Substitutions in a minibinder against a Malvaceae ACB domain-containing protein

The target is an ACB domain-containing protein from Malvaceae.

Target sequence: MGLVEDFQEHANKAKTLPPSTKDADKLILYGLYKQAMVGNVNTDRPGMLSPTDRAKWDAWKAVEGKTKEQAMTEYIAKVKELLGQSAK

Starting minibinder: SLLDKAIDAFMIYIFRNGVRDGEISKEKLEKLLSLSFSEKIKFFYEELKDELRRKLGNIEDKSPYEVVREIYLQVKSPQDNFLYNVLFN

Structure prediction before any mutation:
């Protein structure tokens, strides 16, 4: 299976993560997803009265510089970790 | 009231984030913490007036309390279910 297909498969699997999934892990997935799909952060940091949008932007900024392929690989690994954490 | 206590905690939360991010001085946070609730509302409003206007639009026809309450109510829920929806959209 190609990297892009594998990435898309795991993005769909991420939709099955339970609501109890930690916010920090959701933000890691968000940042890697944006880096994979868009590349480096290309917007200004949201204002201080938008803390959720800031957290999302900060998560995307934190992975700035990773290639799209590297971001896809790390995203897949993180989804597998979160879905298989208790089954290992 | 419980609402006023929540608004008080929200103002402190925003200022602490501002200090962490280098956007608000520690001295301003210390001042905020020393103020009564009503004085805190006025200080928060004046310090963040431009940010409040950008987020809410026209605020000049509302009291400082009404403006701060409105922003609190608008942002208080994002940590409940919001990140799930964003991650998958």

Every structure and outcome here reflects a computational view of the interface, and none is a laboratory measurement.

The G18L+E23Y variant shows a large loss in predicted binding relative to the starting design, which serves as the baseline. In that design, binder Gly18 in helix 1 grazes target Met48, and Glu23 in the following loop forms a salt bridge with target Arg54. The variant cannot be placed on the target with confidence, so its contacts are unknown. Losing the charge pair could be responsible, as could crowding where leucine replaces glycine. Neither substitution is kept.

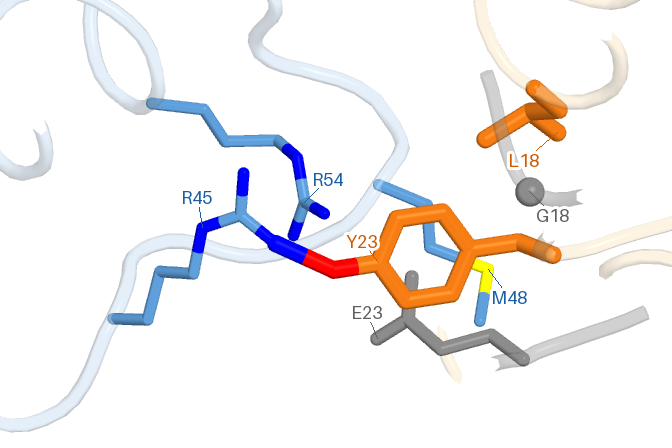
G18L+E23Y is shown with target Arg45, Met48 and Arg54, with old side chains gray, new ones orange and target residues blue, as in all the close-ups. Dashes in these pictures mark polar contacts in a single prediction; the text counts only contacts that most of the models share.

Within the binder, F82I+V86A leaves predicted affinity about the same. Phe82 in helix 4 rests against target Thr52, whereas isoleucine only brushes Thr52 and Lys56. At binder loop position 86, alanine keeps valine's contact with target Tyr30 but gives up the one with Lys56. The lost packing seems to contribute little in this design, and the baseline stands.

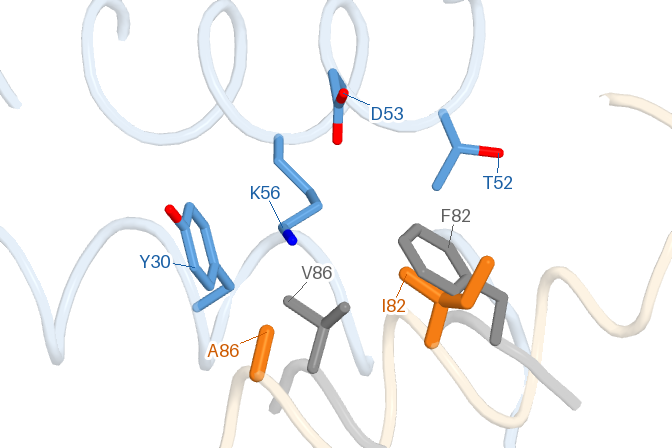
F82I+V86A is shown with target Tyr30, Thr52, Asp53 and Lys56.

In the presence of L48F+L87S, modelled binding appears enhanced. Binder Leu48 in helix 3 touches target Met48, and the larger phenylalanine reaches Leu49 as well, covering more of this hydrophobic target loop. In the binder's tail, Leu87 lies against target Leu29 and Tyr30, while serine instead meets Ala11 and makes a backbone hydrogen bond to Tyr33. Elsewhere, binder Ile14 gains contact with target Met48, binder Glu51 with target Gly47, and binder Glu23 adds a salt bridge to target Arg45. Either the fuller packing or the rearranged tail could account for the gain. Both substitutions enter the baseline.

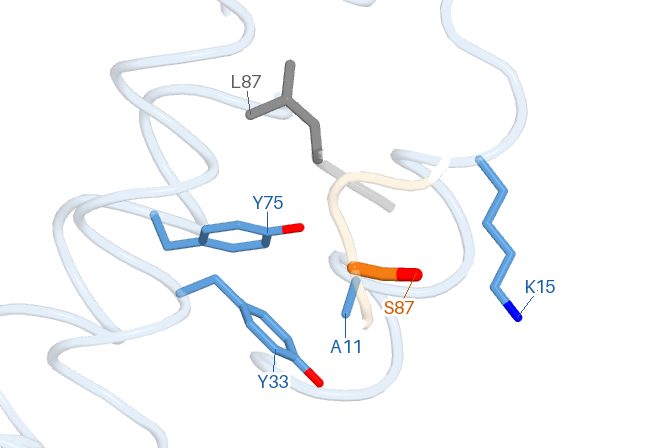
L87S is shown with target Ala11, Lys15, Tyr33 and Tyr75, with the old binder laid onto the new pose.

The binder with I14V+E23R is expected to bind far less avidly than the baseline. Its original Ile14, in helix 1, sits against target Met48, Leu49 and Pro51, while its Glu23 touches Met48 and pairs with target Arg45 and Arg54. No reliable arrangement of the complex emerges for the variant. Repulsion between the new arginine and the target's arginines is a plausible cause, although the shorter valine may also weaken packing. The pair is dropped.

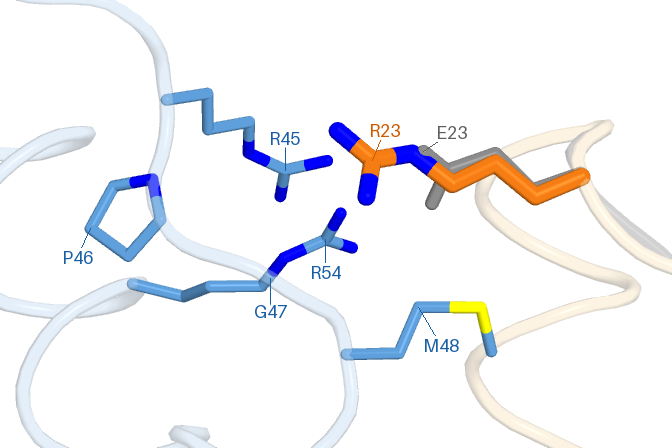
E23R is shown with target Arg45, Pro46, Gly47, Met48 and Arg54, with the variant laid onto the earlier design's pose.

For F44L+F82V, predicted affinity is down. Binder Phe44 in helix 3 presses on target Leu49, which leucine scarcely reaches. In this baseline, binder Phe82 lies against target Leu27, Thr52 and Lys56, and valine holds no lasting contact there. Binder Leu83 and Phe88 also lose their packing against target Lys26 and Lys15, respectively. Both substitutions replace a ring with a smaller side chain, so reduced packing probably explains the loss, though their shares cannot be separated. The baseline is retained.

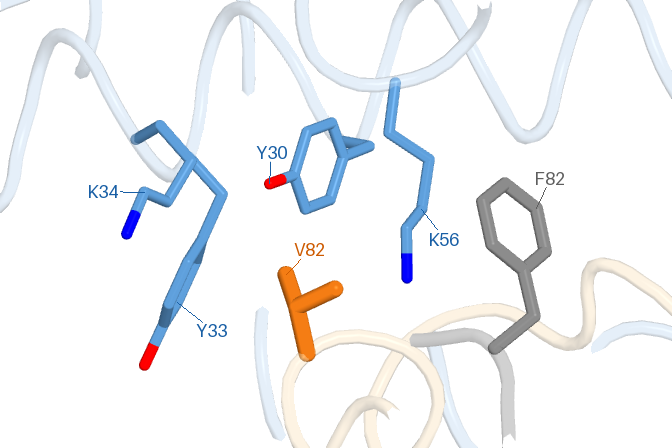
F82V is shown with target Tyr30, Tyr33, Lys34 and Lys56, with the old binder superimposed on the new pose.

The P78D variant gives a large gain in predicted binding over the baseline. Binder Pro78 in helix 4 has no persistent target contact at this stage, and aspartate only skims target Thr52, so direct contact does not explain the result. Proline lacks the amide hydrogen used in helical hydrogen bonding, and replacing it may let helix 4 settle more favorably. Consistent with that, binder Phe82 gains packing against target Lys26, binder Leu83 trades its packing on that lysine for a backbone hydrogen bond, and binder Phe88 reaches target Tyr30. The gain comes even though binder Ile14 leaves target Met48 and binder Glu23 loses its bridge to target Arg45. Asp78 is carried forward.

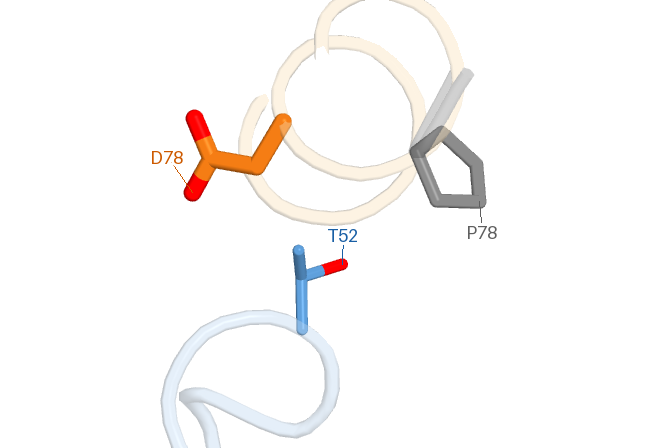
P78D is shown with target Thr52, with the old binder laid onto the new pose.

The L52T+V75M change decreases the binder's computed affinity. Binder Leu52 in helix 3 helps enclose target Leu49, and the shorter, more polar threonine makes only glancing contact. In helix 4, binder Met75 sits against target Pro51 as Val75 does. Poorer enclosure of Leu49 is the more visible explanation, but a cost from methionine cannot be excluded. Neither is adopted.

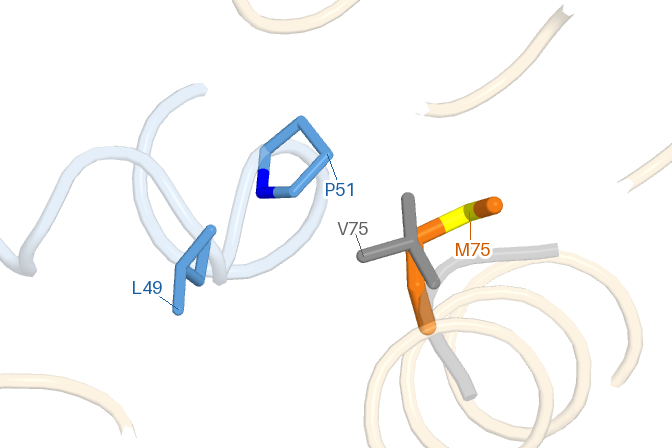
V75M is shown with target Leu49 and Pro51.

With I24V present, predicted binding appears unaffected. This binder loop residue leans on target Met48 as either isoleucine or valine, which suggests that the smaller branched side chain is enough for the contact. The baseline keeps Ile24.

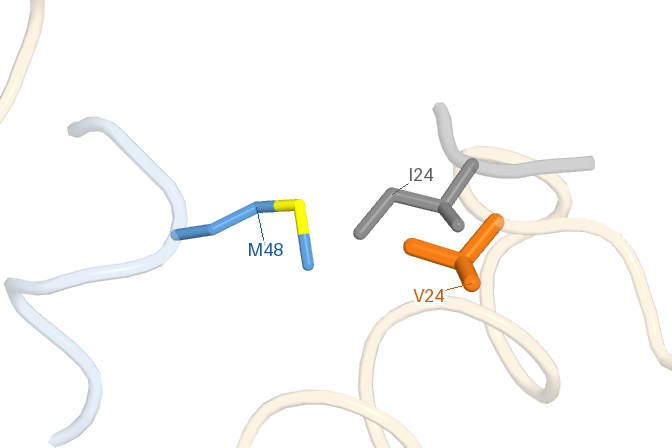
I24V is shown with target Met48.

The binder with V86Y is expected to bind about as avidly as the baseline. Its Val86 now touches target Lys15, whereas tyrosine lies against target Leu17 and Lys26 and hydrogen bonds to the Leu17 backbone. Meanwhile, binder Phe88 loses contact with target Tyr75. The tail may simply be exchanging contacts of similar worth, and Val86 stays.

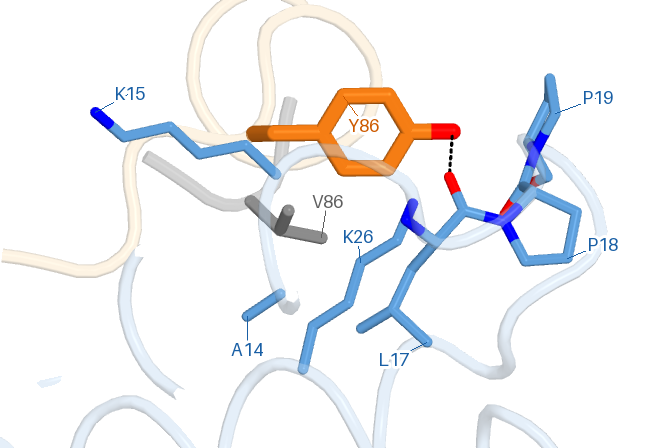
V86Y is shown with target Ala14, Lys15, Leu17, Pro18, Pro19 and Lys26.

Computed affinity goes down with E23T+F82A. Binder Glu23 touches target Met48 and bridges to Arg54, while neutral threonine only grazes these residues and Arg45. Binder Phe82 spans target Lys26, Leu27, Thr52 and Lys56, and alanine retains just a faint contact with Thr52. The binder also shifts on the target: its Ile14 leaves target Pro51 for Met48, its Arg20 moves away from target Arg45, and its Leu83 loses the backbone hydrogen bond to target Lys26, which binder Phe88 now touches. The missing charge, the missing ring or both could drive the loss. The baseline is unchanged.

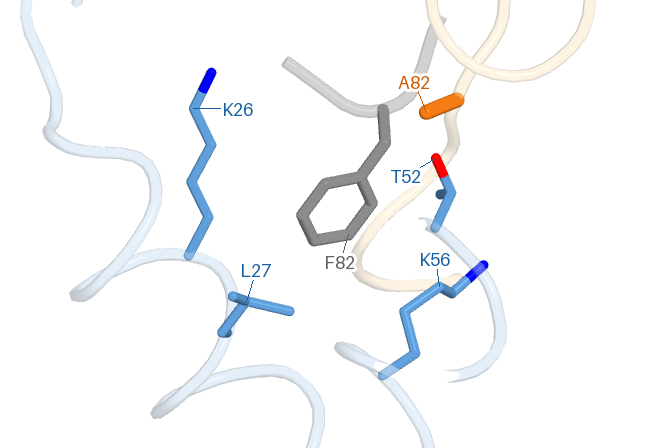
F82A is shown with target Lys26, Leu27, Thr52 and Lys56.

For the Q79Y+L83F variant, the predicted result is a gain in binding over the baseline. Both positions lie in binder helix 4. Gln79 hardly reaches target Thr52, whereas tyrosine hydrogen bonds to target Asp23. Binder Phe83 preserves leucine's contact with Asp23 and its backbone hydrogen bond to target Lys26, and adds packing against Lys26 and Leu27. Binder Phe82 picks up target Tyr30, while binder Phe88 lets go of target Tyr30, Tyr33 and Tyr75. The aromatic pair seems to seat helix 4 more fully against the target helix, although neither substitution is tested alone. Both join the baseline.

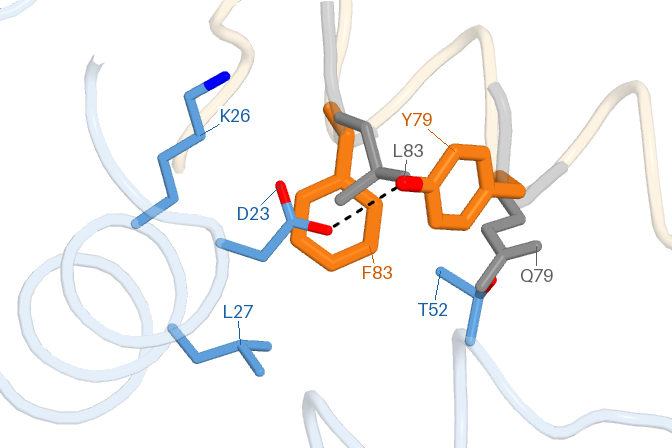
Q79Y+L83F is shown with target Asp23, Lys26, Leu27 and Thr52.

Within the binder, E60D+N89Q does not appreciably alter modelled affinity. Loop position 60 makes no sustained target contact with either acid, and the terminal residue 89 rests on target Tyr33 with either amide. These conservative substitutions preserve both chemistry and contacts, and they are not carried forward.

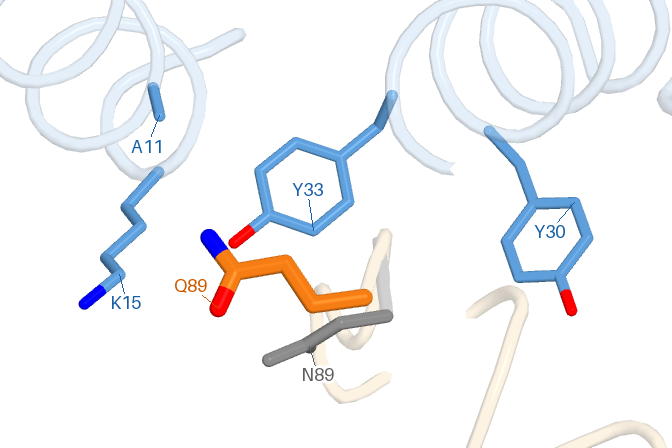
N89Q is shown with target Ala11, Lys15, Tyr30 and Tyr33.

In the presence of Y13K, computed binding appears much the same. Binder Tyr13 in helix 1 lies against target Pro51, and lysine finds no regular partner on the target. The ring may be dispensable because binder Ile14 and Val75 also cover that proline. The baseline retains Tyr13.

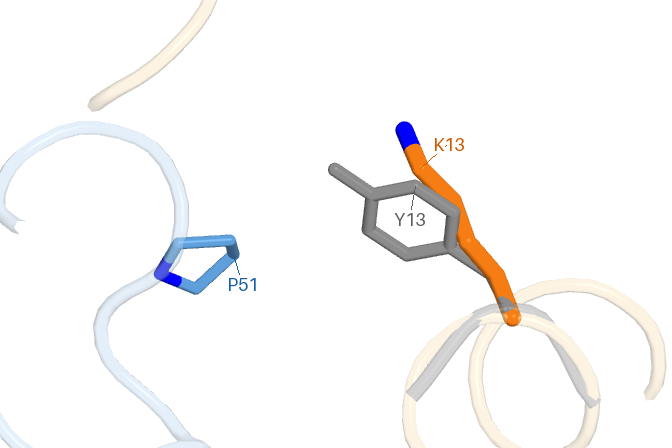
Y13K is shown with target Pro51.

The binder with F82W+F83K is predicted to hold the target about as tightly as the baseline does. Tryptophan keeps the contacts of binder Phe82 with target Leu27, Thr52 and Lys56, and exchanges Tyr30 for Asp23 and Lys26. Binder Lys83 gives up the ring's packing but forms a salt bridge with target Asp23 and hydrogen bonds to the backbone of Pro19 and Thr21. It keeps the backbone hydrogen bond to target Lys26 while bringing a like charge near it. Binder Tyr79 and Tyr84 also gain packing against target Asp23 and Pro19, respectively. The new interactions may roughly offset the lost packing and the repulsion. The baseline stands.

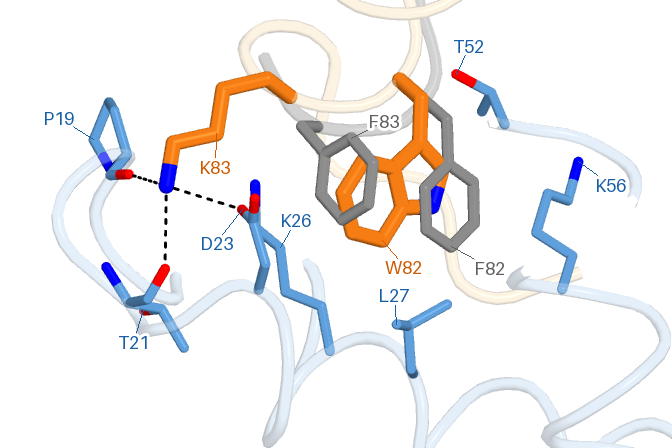
F82W+F83K is shown with target Pro19, Thr21, Asp23, Lys26, Leu27, Thr52 and Lys56.

For F83H, predicted affinity is flat. Histidine replaces the packing of binder Phe83 against target Asp23, Lys26 and Leu27 with a hydrogen bond to Asp23, and the backbone hydrogen bond to Lys26 persists. Binder Phe82 loses target Tyr30 but gains contact with Asp23 and its own backbone hydrogen bond to Lys26. Binder position 83 thus seems able to use either polar or nonpolar contacts. Phe83 remains in the baseline.

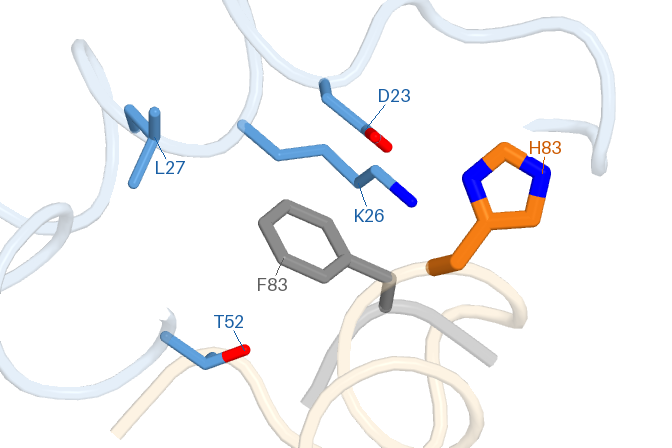
F83H is shown with target Asp23, Lys26, Leu27 and Thr52.

The N17L+F88T variant comes out level with the baseline in modelled binding. Binder position 17 in helix 1 only brushes target Pro51, whether asparagine or leucine. In the tail, binder Phe88 sits against target Ala14, Lys26 and Leu29, whereas threonine meets Tyr33 and Tyr75. The tail apparently has alternative resting places that need no ring at this position. Neither substitution is kept.

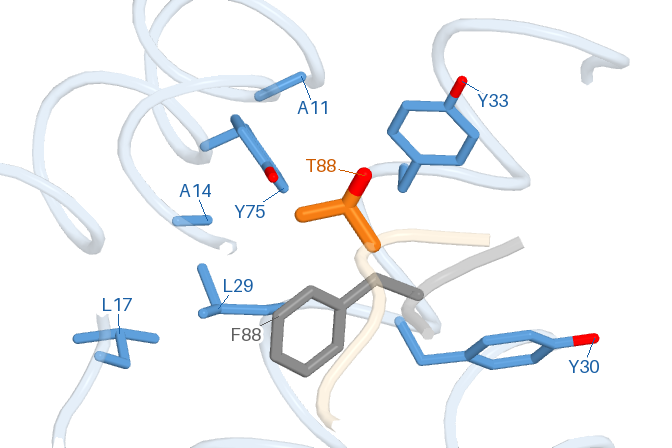
F88T is shown with target Ala11, Ala14, Leu17, Leu29, Tyr30, Tyr33 and Tyr75.

The I24V+F88I change leaves the binder's expected affinity essentially unaltered. Binder Val24 again maintains the contact with target Met48. Binder Ile88 keeps target Leu29 but loses the ring's contacts with Ala14 and Lys26, which suggests that these add little. The baseline is retained.

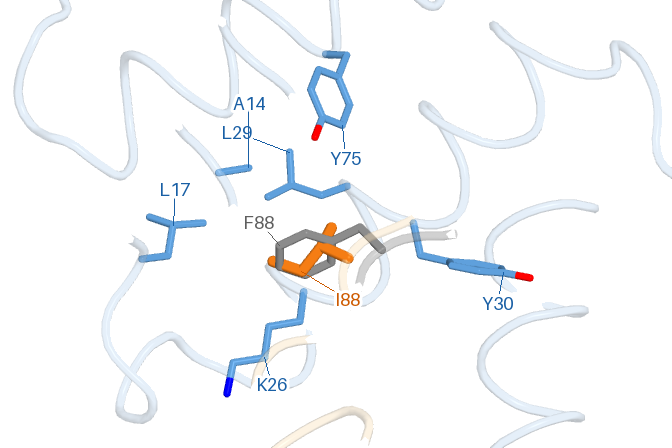
F88I is shown with target Ala14, Leu17, Lys26, Leu29, Tyr30 and Tyr75.

The best design overall carries L48F+P78D+Q79Y+L83F+L87S. Its interface is modelled with confidence, and it is predicted to bind far better than the starting design.

Final sequence: SLLDKAIDAFMIYIFRNGVRDGEISKEKLEKLLSLSFSEKIKFFYEEFKDELRRKLGNIEDKSPYEVVREIYLQVKSDYDNFFYNVSFN

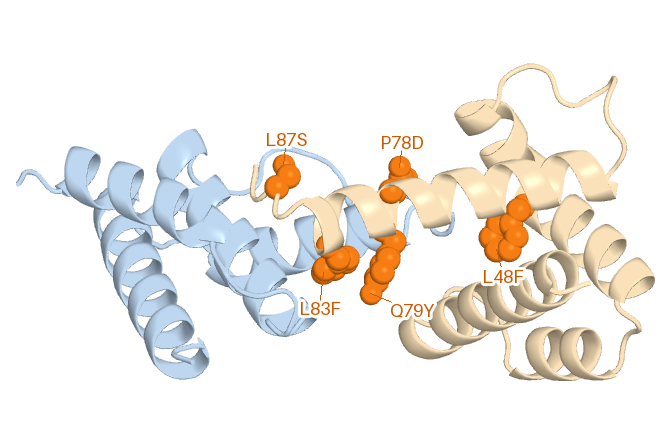
The whole final complex is shown with the target pale blue, the binder pale orange and the side chains that differ from the start as orange spheres.

The predictions favor a binder that surrounds the target loop bearing Met48, Leu49 and Pro51 with substantial hydrophobic side chains. Binder Ile14, Ile24, Phe44, Phe48, Leu52, Ile71 and Val75 supply that surface. Beside it, binder Glu51 hydrogen bonds to the loop's backbone and binder Lys55 to target Ser50, while the acidic binder residues Asp21 and Glu23 complement target Arg45 and Arg54. Every variant that replaces Glu23, or shrinks binder position 14, 44 or 52, fares worse, though each carries a second substitution that may share the blame.

Along binder helix 4, the predictions favor aspartate over proline at 78, the only gain traced to a single substitution. They also favor a large side chain at 82, facing target Leu27, Thr52 and Lys56. Phenylalanine and tryptophan both serve and isoleucine is tolerated in the starting design, while valine and alanine occur only in losing pairs. Binder Tyr79 and Phe83 together suit the target surface around Asp23 and Lys26, and position 83 also accepts polar side chains that engage Asp23.

Binder positions 13, 17, 60, 86, 88 and 89 tolerate the substitutions tried without predicted benefit, as does valine at 24. On this evidence, the changes to avoid are removing or reversing the negative charge at binder position 23, thinning the packing around target Leu49, placing a small residue at binder position 82 and restoring proline at 78.